# Fitting an antibody to a charged face of a thioesterase domain

Acidic and basic side chains lie close together on this face of a bacterial thioesterase domain-containing protein. Covering them takes away their water, so an antibody faces a chemical problem: which groups need a polar partner, and which can simply be leaned on?

The target sequence: MQFTTFNEQVAEQLKSAAETTGGLAGYLGFRHTEFAAGRLVAEMDARDDLKTPFGNLHGGCLSAMVDHCLGVVFYPVIPLGSWVATTEFKLNLLRPVSSGTCVATAEIIALGRTSGVARIDICNDGRAVCVRPREPSPSSHRRRAPDVGKENRRFVGSCGRARAHGRRAGAGRRPLPL

The starting antibody Fv: VH: QVQLQESGPGLVKPSETLSLTCTVSGFSVSSYFLHWVRQAPGKGLEWLGVIDNDGTTYYNTPFTSRLTISVDTSKNQFSLKLSSVTAADTAVYYCARAHGRYLLHWGQGTLVTVSS VL: EIVLTQSPDFQSVTPKEKVTITCRASQSVISFLHWYQQKPDQSPKLLIKHASVRASGIPSRFSGSGSGTDFTLTINSLEAEDAATYYCQQSVSKLRTFGQGTKLEIK

Computed backbone of the complex, before any changes:
């Protein structure tokens, strides 16, 4: 996808934050490792205090990671003064996470004036743990789990979409209420 | 490859300013949090300070009046200045790059001796 | 200032023994506590990040545990190459601090 604007300074500032201060993102220890036009890579370590009593990372941590990426990936490619709010995403958890690092790759797949859609794929140490379900064929009414858990599988799919809710900063005009 | 290399004078006189440069490759100094750490001979690691991606600095409390950390984006370098040095400032000085909240990439260190 | 106190300061150990090093923080650091190994005349090397996650390439004999104020680094079957000084470091604050270090020697 090509973008008409890319604010490199915004991307560098958001990418280079070594840690998100405050809030849930700061508590979970998110970090950004790549940020380009329409693409963000983020990481979170599966530390023990984020796990359930059964020893797996709480699925809510992966959900928070998806929501975080949806809320961040658009900023370098939307007008200054705009802001983003997540409207929806679907999370498809494929595998448990018991150790290592979760790596989220967010890519914008559609961007309009008032909304955007991004795909977020999460891997844990090279194995997919959050994938978009395969789109059913026109003749399929059944749901089957993808056979992706046996070995080192190629990562496919995405976990989320977001709609951007923003406005352009007007020259000298006050924002109008909705 | 990410690399960091400290350089500067190995000997500094008391009351003068210790000045070191970290030359980096494989990344931009404007994209990462950049740290200085020192280690006096036979002693432990002492964190000195950090400069973040927007140029904001945070210094260890004993050093707030003497320490300056800065970046030079045109040379892809960042630097340390420690004023009014004494023999207690004799140490190996390390530069390091953060990866998130931890220090993954370190320079090899340079010994600075403060002596008359 | 967040003070990190390690125990012991020094330990002489036999190969294949289990070694435990502790780090206690003066206030909660959540899990933003990292362990480094430093061999003589070398830069520190990251071992454990975020209390319990091994850094890339670190042998499975190294493990970390704890949260809040009490943390442990364990070497489950010590090897001769593990003779080094070990440091904990907190990053809950932008003002980082290191523990005083624990020196391990091989008998």
């Amino acid at each position: 996808m090509q973008f008409t604007t890319f604010n490199e300074q915004v991307a560098e500032q958001l990418k280079s934050a070594a840690e998100t201060t405050g809030g849930l993102a700061g508590y979970l220890g998110f970090r950004h490792t790549e940020f380009a036009a329409g693409r963000l890579v983020a990481e979170m370590d599966a530390r023990d205090d984020l796990k359930t009593p059964f020893g797996n990372l709480h699925g809510g941590c992966l959900s928070a990671m998806v929501d975080h990426c949806l809320g961040v990936v658009f900023y370098p490619v939307i007008p200054l003064g705009s802001w983003v709010a997540t409207t929806e995403f679907k999370l498809n958890l494929l595998r448990p996470v018991s150790s290592g690092t979760c790596v989220a790759t967010a890519e914008i797949i559609a961007l309009g004036r008032t909304s955007g859609v991004a795909r977020i794929d999460i891997c844990n140490d090279g194995r997919a743990v959050c994938v978009r379900p395969r789109e059913p064929s026109p003749s399929s009414h059944r749901r089957r789990a993808p056979d992706v858990g046996k070995e080192n599988r190629r990562f496919v799919g995405s976990c989320g979409r977001a709609r951007a809710h923003g406005r352009r900063a007007g020259a000298g005009r006050r924002p109008l209420p909705l | 490859q990410v690399q960091l290399q400290e350089s500067g004078p190995g000997l500094v006189k008391p009351s003068e300013t210790l000045s070191l440069t970290c030359t980096v490759s494989g990344f931009s100094v404007s994209s990462y949090f950049l740290h200085w750490v020192r280690q006096a001979p036979g002693k432990g690691l002492e964190w000195l300070g950090v400069i973040d991606n927007d140029g904001t600095t945070y210094y260890n409390t004993p050093f707030t009046s003497r320490l300056t950390i800065s970046v030079d984006t045109s040379k892809n370098q960042f630097s340390l200045k420690l004023s009014s040095v004494t023999a207690a400032d004799t140490a190996v000085y390390y530069c390091a790059r953060a990866h998130g909240r931890y220090l993954l990439h370190w320079g090899q260190g340079t010994l600075v001796t403060v002596s008359s | 200032e967040i003070v990190l106190t390690q125990s012991p300061d020094f330990q002489s150990v036999t190969p294949k023994e289990k070694v435990t090093i502790t780090c206690r923080a003066s206030q909660s650091v959540i899990s933003f506590l990292h362990w480094y190994q430093q061999k003589p005349d070398q830069s520190p090397k990251l071992l454990i990040k975020h209390a319990s996650v091994r850094a890339s390439g670190i042998p499975s004999r190294f493990s970390g545990s704890g949260s809040g104020t009490d943390f442990t680094l364990t070497i489950n079957s010590l090897e001769a190459e593990d003779a080094a000084t070990y440091y904990c470091q907190q990053s809950v604050s932008k003002l980082r601090t290191f523990g005083q270090g624990t020196k391990l020697e091989i008998k």

All structures and outcomes here are computed, not measured, and real binding may differ. Antibody residues carry H: or L: for the heavy or light chain, numbered sequentially along each, while target residues have no prefix.

At the start, the heavy chain's loops reach helix residues Glu12 and Ser16 and strand residues Arg31 and Glu43. The light chain covers Tyr27 and the stretch from Asp45 to Asp49. Each mutant is compared with the working design, the best variant so far, which changes only when predicted binding improves.

## The CDR3 loops near Glu19

Q: What does L:R96K do in CDR-L3?

A: It reduces predicted binding. L:Arg96 forms a salt bridge with Glu19, and so does lysine, so the contacts alone do not explain the drop. Arginine's broad guanidinium group may meet the carboxylate with better geometry.

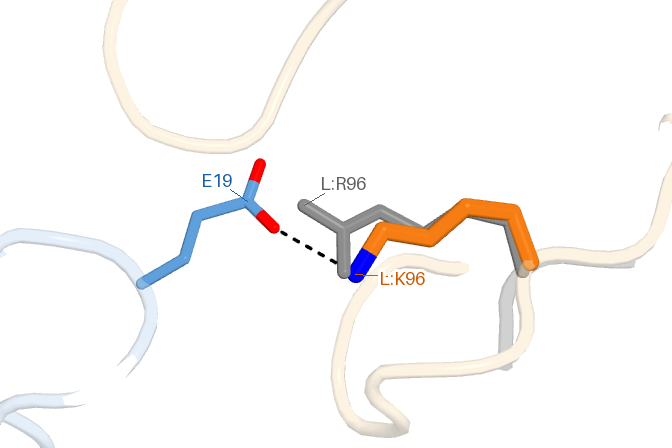
L:R96K beside target Glu19, with the old side chain gray, the new one orange and target residues blue. Dashes in these pictures mark polar contacts in a single prediction; only those that persist from model to model count as bonds in the text.

Q: How does H:G100R fare in CDR-H3?

A: Predicted binding is greatly reduced. H:Gly100 only grazes Glu19 and Arg31, and the mutant cannot be placed reliably on the target. A long side chain may crowd the site or disturb a loop shape that depends on glycine.

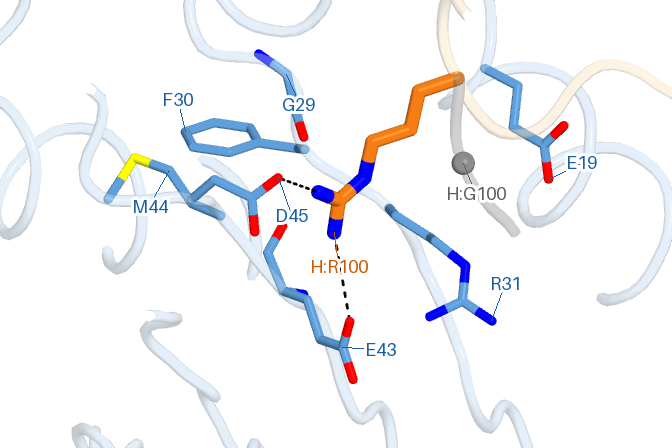
H:G100R among target residues including Glu19, Arg31, Glu43 and Asp45.

## The light chain over Tyr27 and Asp45

Q: What follows from L:I30Y in CDR-L1?

A: A large reduction in predicted binding. L:Ile30 rests against Tyr27, whereas the tyrosine mutant has no dependable bound arrangement. The longer ring probably fits poorly where a compact, branched side chain sits.

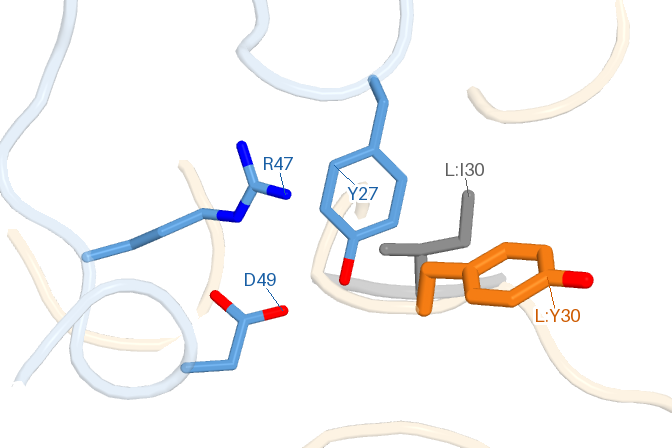
L:I30Y laid onto the earlier design's pose, near target Tyr27, Arg47 and Asp49.

Q: What about the framework substitution L:K49L?

A: Predicted binding is sharply reduced. Although close to the like charge of Arg31, L:Lys49 lies against Asp45, forms a salt bridge with it and hydrogen bonds to Thr101. The mutant's placement is uncertain, but leucine cannot supply those polar bonds, a likely cause.

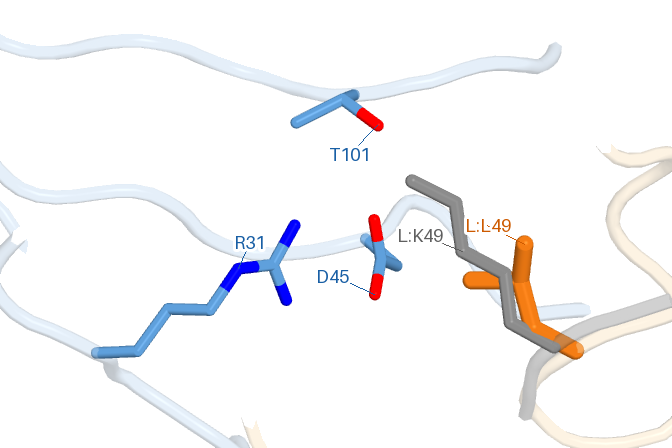
L:K49L with target Arg31, Asp45 and Thr101.

Q: And L:K49R at the same position?

A: This reduces predicted binding too, though less severely. Arginine keeps the charge, yet no convincing complex emerges. Lysine's smaller tip may be what fits between Asp45 and Thr101 with Arg31 so near.

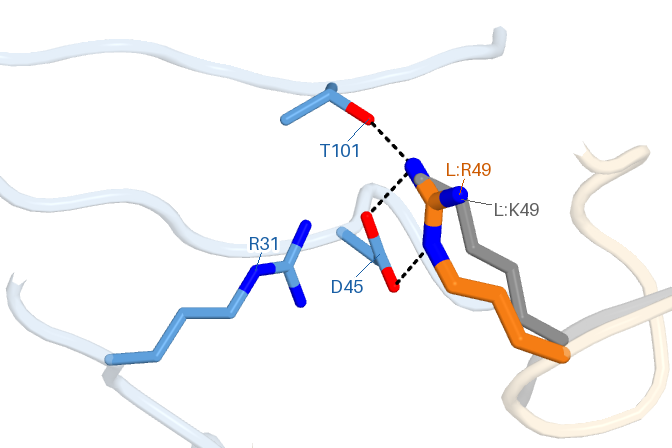
L:K49R with target Arg31, Asp45 and Thr101.

## Alongside Arg31 and Arg47

Q: What happens with H:Y102F in CDR-H3?

A: Predicted binding improves, and this mutant becomes the working design. H:Tyr102 both lies against Arg31 and hydrogen bonds to it, while phenylalanine keeps just the ring contact. The hydroxyl's bond may not repay the cost of removing its water.

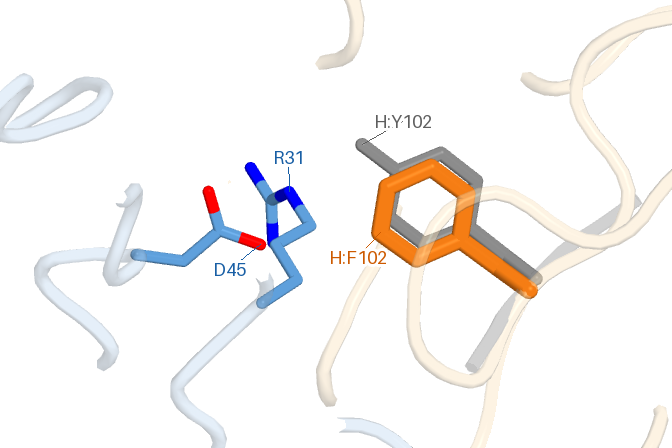
H:Y102F next to target Arg31 and Asp45.

Q: How does L:S31A fare in CDR-L1?

A: It improves predicted binding and joins H:Y102F in the working design. Alanine gives up serine's hydrogen bond to Asp49 but stays against Arg47. L:Phe32 also picks up contact with Arg47, though that contact comes and goes between models. A methyl group may suit the arginine's flank better than a hydroxyl does.

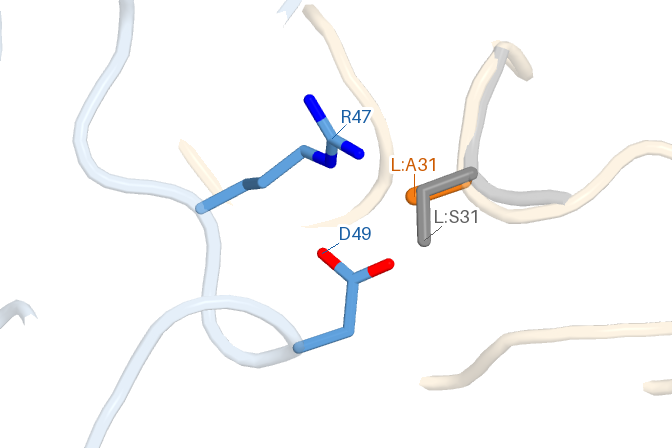
L:S31A next to target Arg47 and Asp49.

Q: What is the effect of H:F102Q?

A: Predicted binding is reduced. Where H:Phe102 presses on Arg31, glutamine only brushes Arg31 and Asp45. Together with the tyrosine result, this suggests that the position benefits from a flat aromatic surface more than from polar groups.

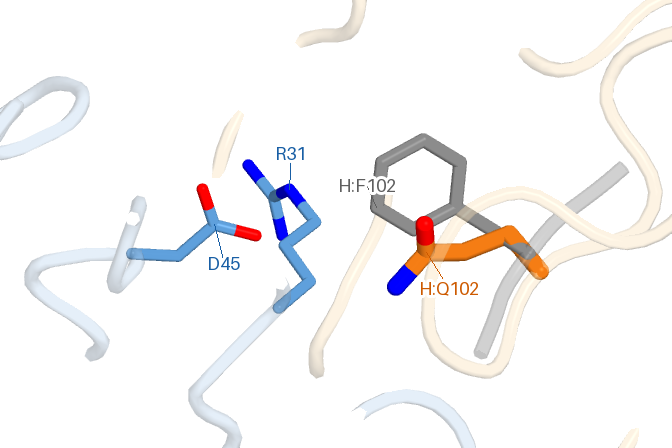
H:F102Q next to target Arg31 and Asp45.

Q: What does L:A31Y do?

A: It greatly reduces predicted binding. L:Ala31 sits against Arg47, and with tyrosine there the antibody finds no well-defined position. The space probably accommodates serine or alanine but not a ring.

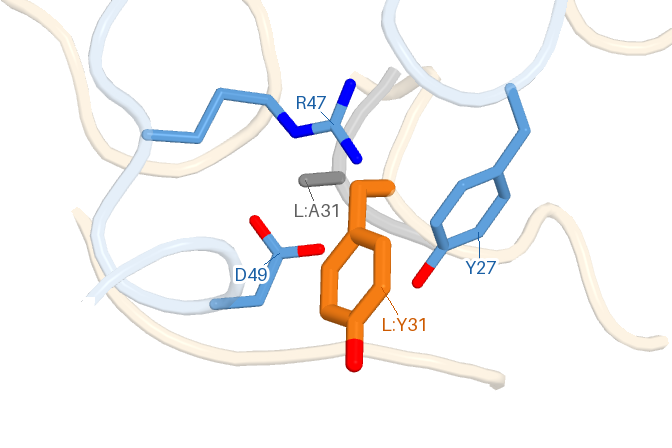
L:A31Y with target Tyr27, Arg47 and Asp49.

## Around CDR-L3 and CDR-L2

Q: How does L:R96Y compare with the working design?

A: Its predicted binding is reduced. The salt bridge to Glu19 disappears, and tyrosine makes no consistent contact in its place. H:Tyr32 also loses a hydrogen bond to Lys15, and L:Phe32 its contact with Arg47. Since lysine falls short too, both the charge and the shape of arginine seem to matter.

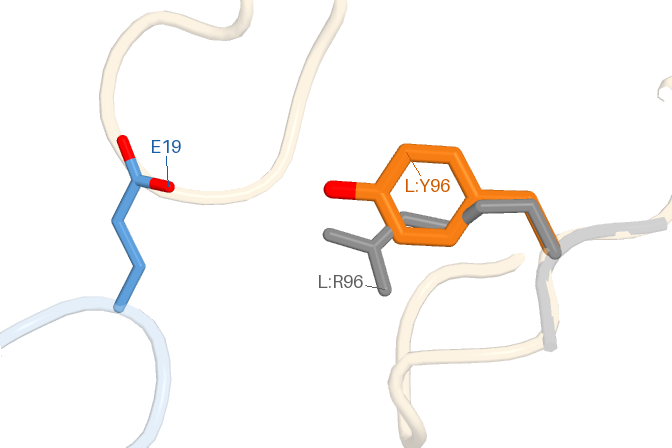
L:R96Y beside target Glu19.

Q: What comes of L:V53T in CDR-L2?

A: Predicted binding is strongly reduced. L:Val53 nestles against Asp45, Arg47 and the target's Gly100. Threonine loses the Arg47 contact while keeping the others, and H:His99 loses its hydrogen bond to Glu43. Valine and threonine are nearly the same size, so the likely problem is a hydroxyl where a methyl was buried.

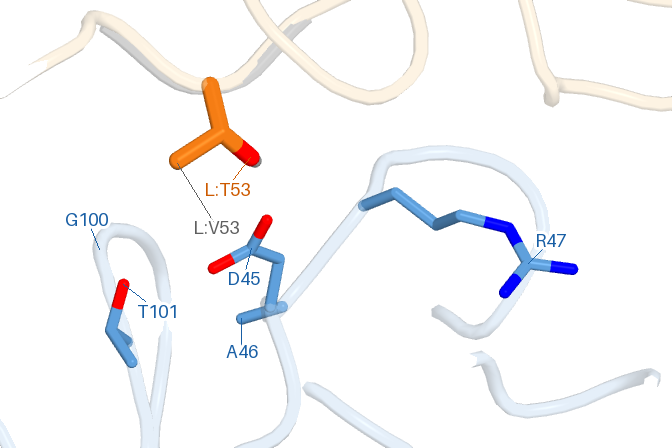
L:V53T among target residues including Asp45, Arg47 and Gly100.

Q: What about its neighbour, with L:S52R?

A: The reduction in predicted binding is large. L:Ser52 touches Asp48 and hydrogen bonds to its backbone, while the mutant's binding mode is unresolved. Arginine could in principle pair with an aspartate, but it is probably too long for this close approach.

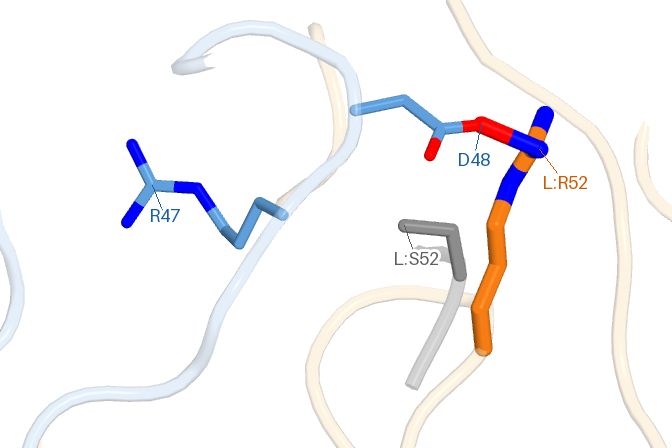
L:S52R with target Arg47 and Asp48.

Q: How does L:K49Q fare, just before this loop?

A: It reduces predicted binding steeply. Glutamine can hydrogen bond but cannot replace the salt bridge to Asp45, and no trustworthy complex results. Both neutral replacements do worse against their working designs than arginine does, suggesting that charge matters first and shape second.

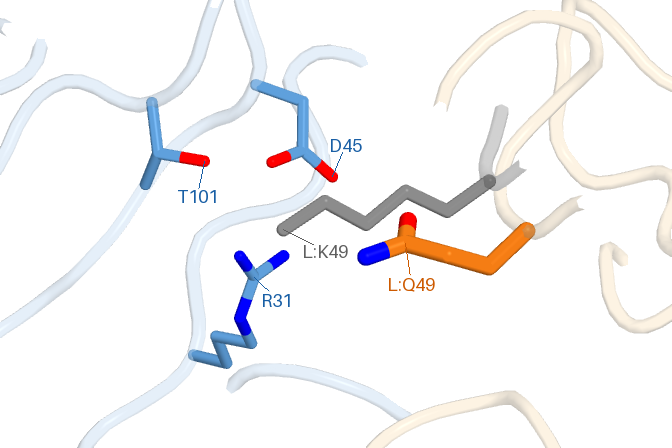
L:K49Q with target Arg31, Asp45 and Thr101.

## CDR-H1 and the helix at Glu12

Q: What does H:S31K do?

A: Predicted binding is improved, and the substitution enters the working design. Serine's hydrogen bond to Glu12 gives way to a lysine that lies along Glu12 and forms a salt bridge with Glu8. H:Tyr32 loses its bond to Lys15, and H:Asn53 its bond and packing with Ser16. The new charge pair apparently outweighs those losses.

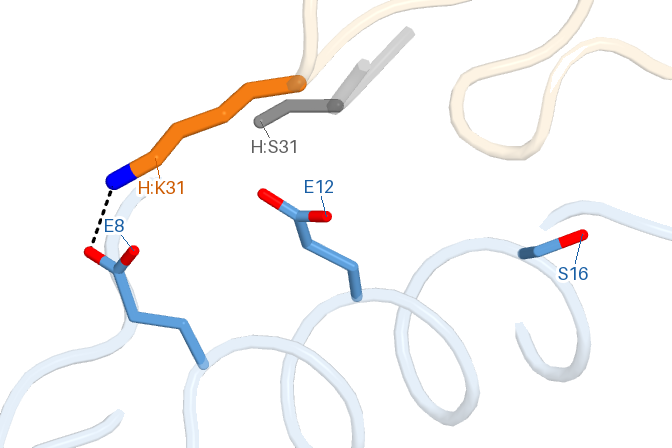
H:S31K with target Glu8, Glu12 and Ser16.

## The loops facing Asp48, Arg47 and Arg31

Q: How does L:S52R behave with H:Lys31 in place?

A: Predicted binding is again greatly reduced. The serine that bonds to the Asp48 backbone is gone, and the complex is once more poorly defined. The repeat points to a local problem that the heavy chain substitution does not offset.

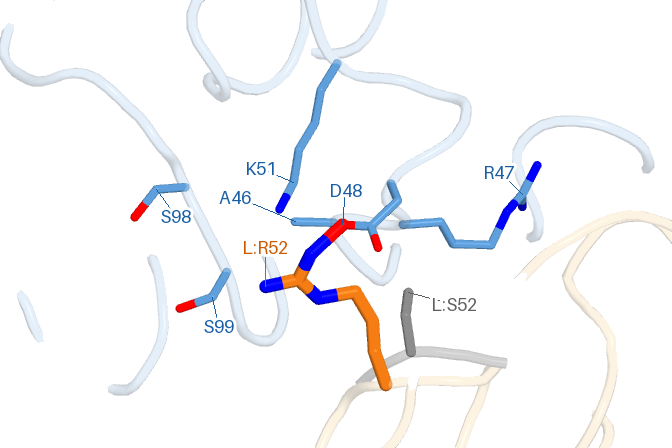
L:S52R among target residues including Arg47, Asp48 and Lys51.

Q: What is the effect of L:A31I?

A: It sharply reduces predicted binding. Alanine's contact with Arg47 gives way to an uncertain arrangement. Isoleucine is nonpolar like alanine yet fares as poorly as tyrosine, so size is the likely limit.

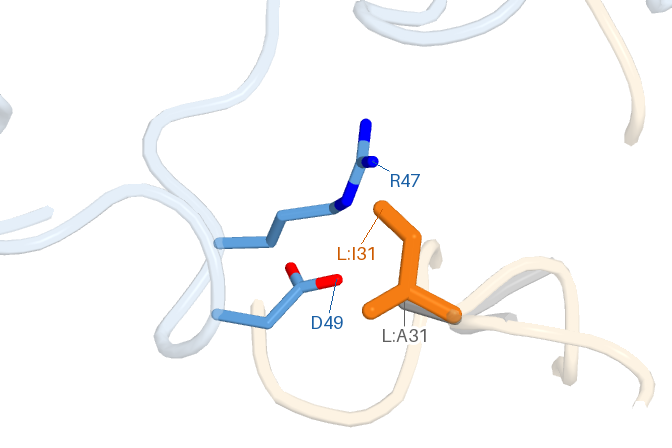
L:A31I laid onto the earlier design's pose, near target Arg47 and Asp49.

Q: What happens with H:G100Q?

A: Predicted binding is heavily reduced. Glycine hardly meets Glu19 and Arg31, but with glutamine the antibody has no clear place on the target. Because a neutral side chain fails as arginine does, crowding or backbone shape is a better explanation than charge.

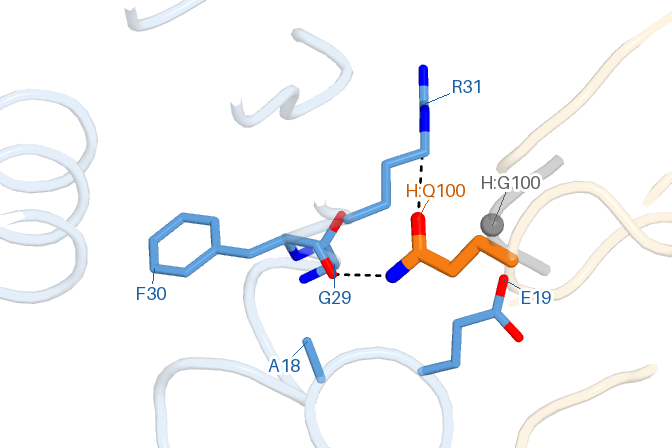
H:G100Q among target residues including Glu19, Gly29 and Arg31.

## The whole interface

The best design overall is H:S31K + H:Y102F + L:S31A. Its predicted binding is greatly improved over the start, and its interface is modelled with moderate confidence.

Its sequence: VH: QVQLQESGPGLVKPSETLSLTCTVSGFSVSKYFLHWVRQAPGKGLEWLGVIDNDGTTYYNTPFTSRLTISVDTSKNQFSLKLSSVTAADTAVYYCARAHGRFLLHWGQGTLVTVSS VL: EIVLTQSPDFQSVTPKEKVTITCRASQSVIAFLHWYQQKPDQSPKLLIKHASVRASGIPSRFSGSGSGTDFTLTINSLEAEDAATYYCQQSVSKLRTFGQGTKLEIK

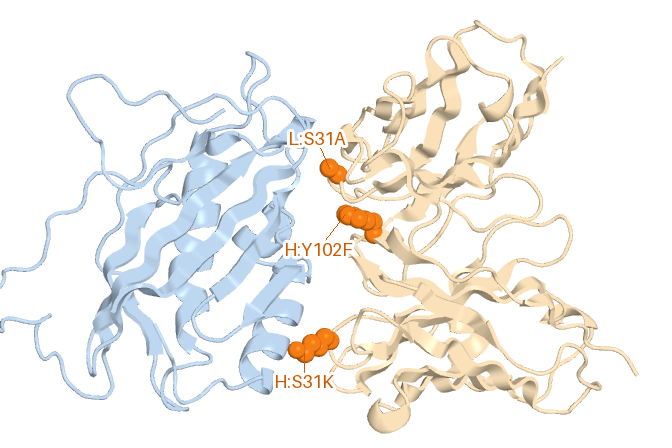
The final complex, with the target pale blue, the antibody pale orange and the side chains that differ from the start as orange spheres.

The predictions favor positive partners for the target's acids: lysine at H:31 for Glu8, arginine at L:96 for Glu19 and lysine at L:49 for Asp45. At the light chain positions, even exchanging lysine and arginine reduces predicted binding.

Beside the target's arginines, they favor nonpolar surfaces of a matching size: phenylalanine at H:102 against Arg31, and alanine at L:31 and valine at L:53 against Arg47. Isoleucine at L:30 suits Tyr27. H:His99 hydrogen bonds to Arg31 and Glu43, and L:His50 to Asp45, though no mutant tests either histidine.

The predictions also favor keeping glycine at H:100 and serine at L:52. What they disfavor is extra bulk at those positions or at L:30 and L:31, a neutral residue at L:49 or L:96, and polar groups at H:102, L:31 and L:53, where plain hydrocarbon appears to suit this charged surface better.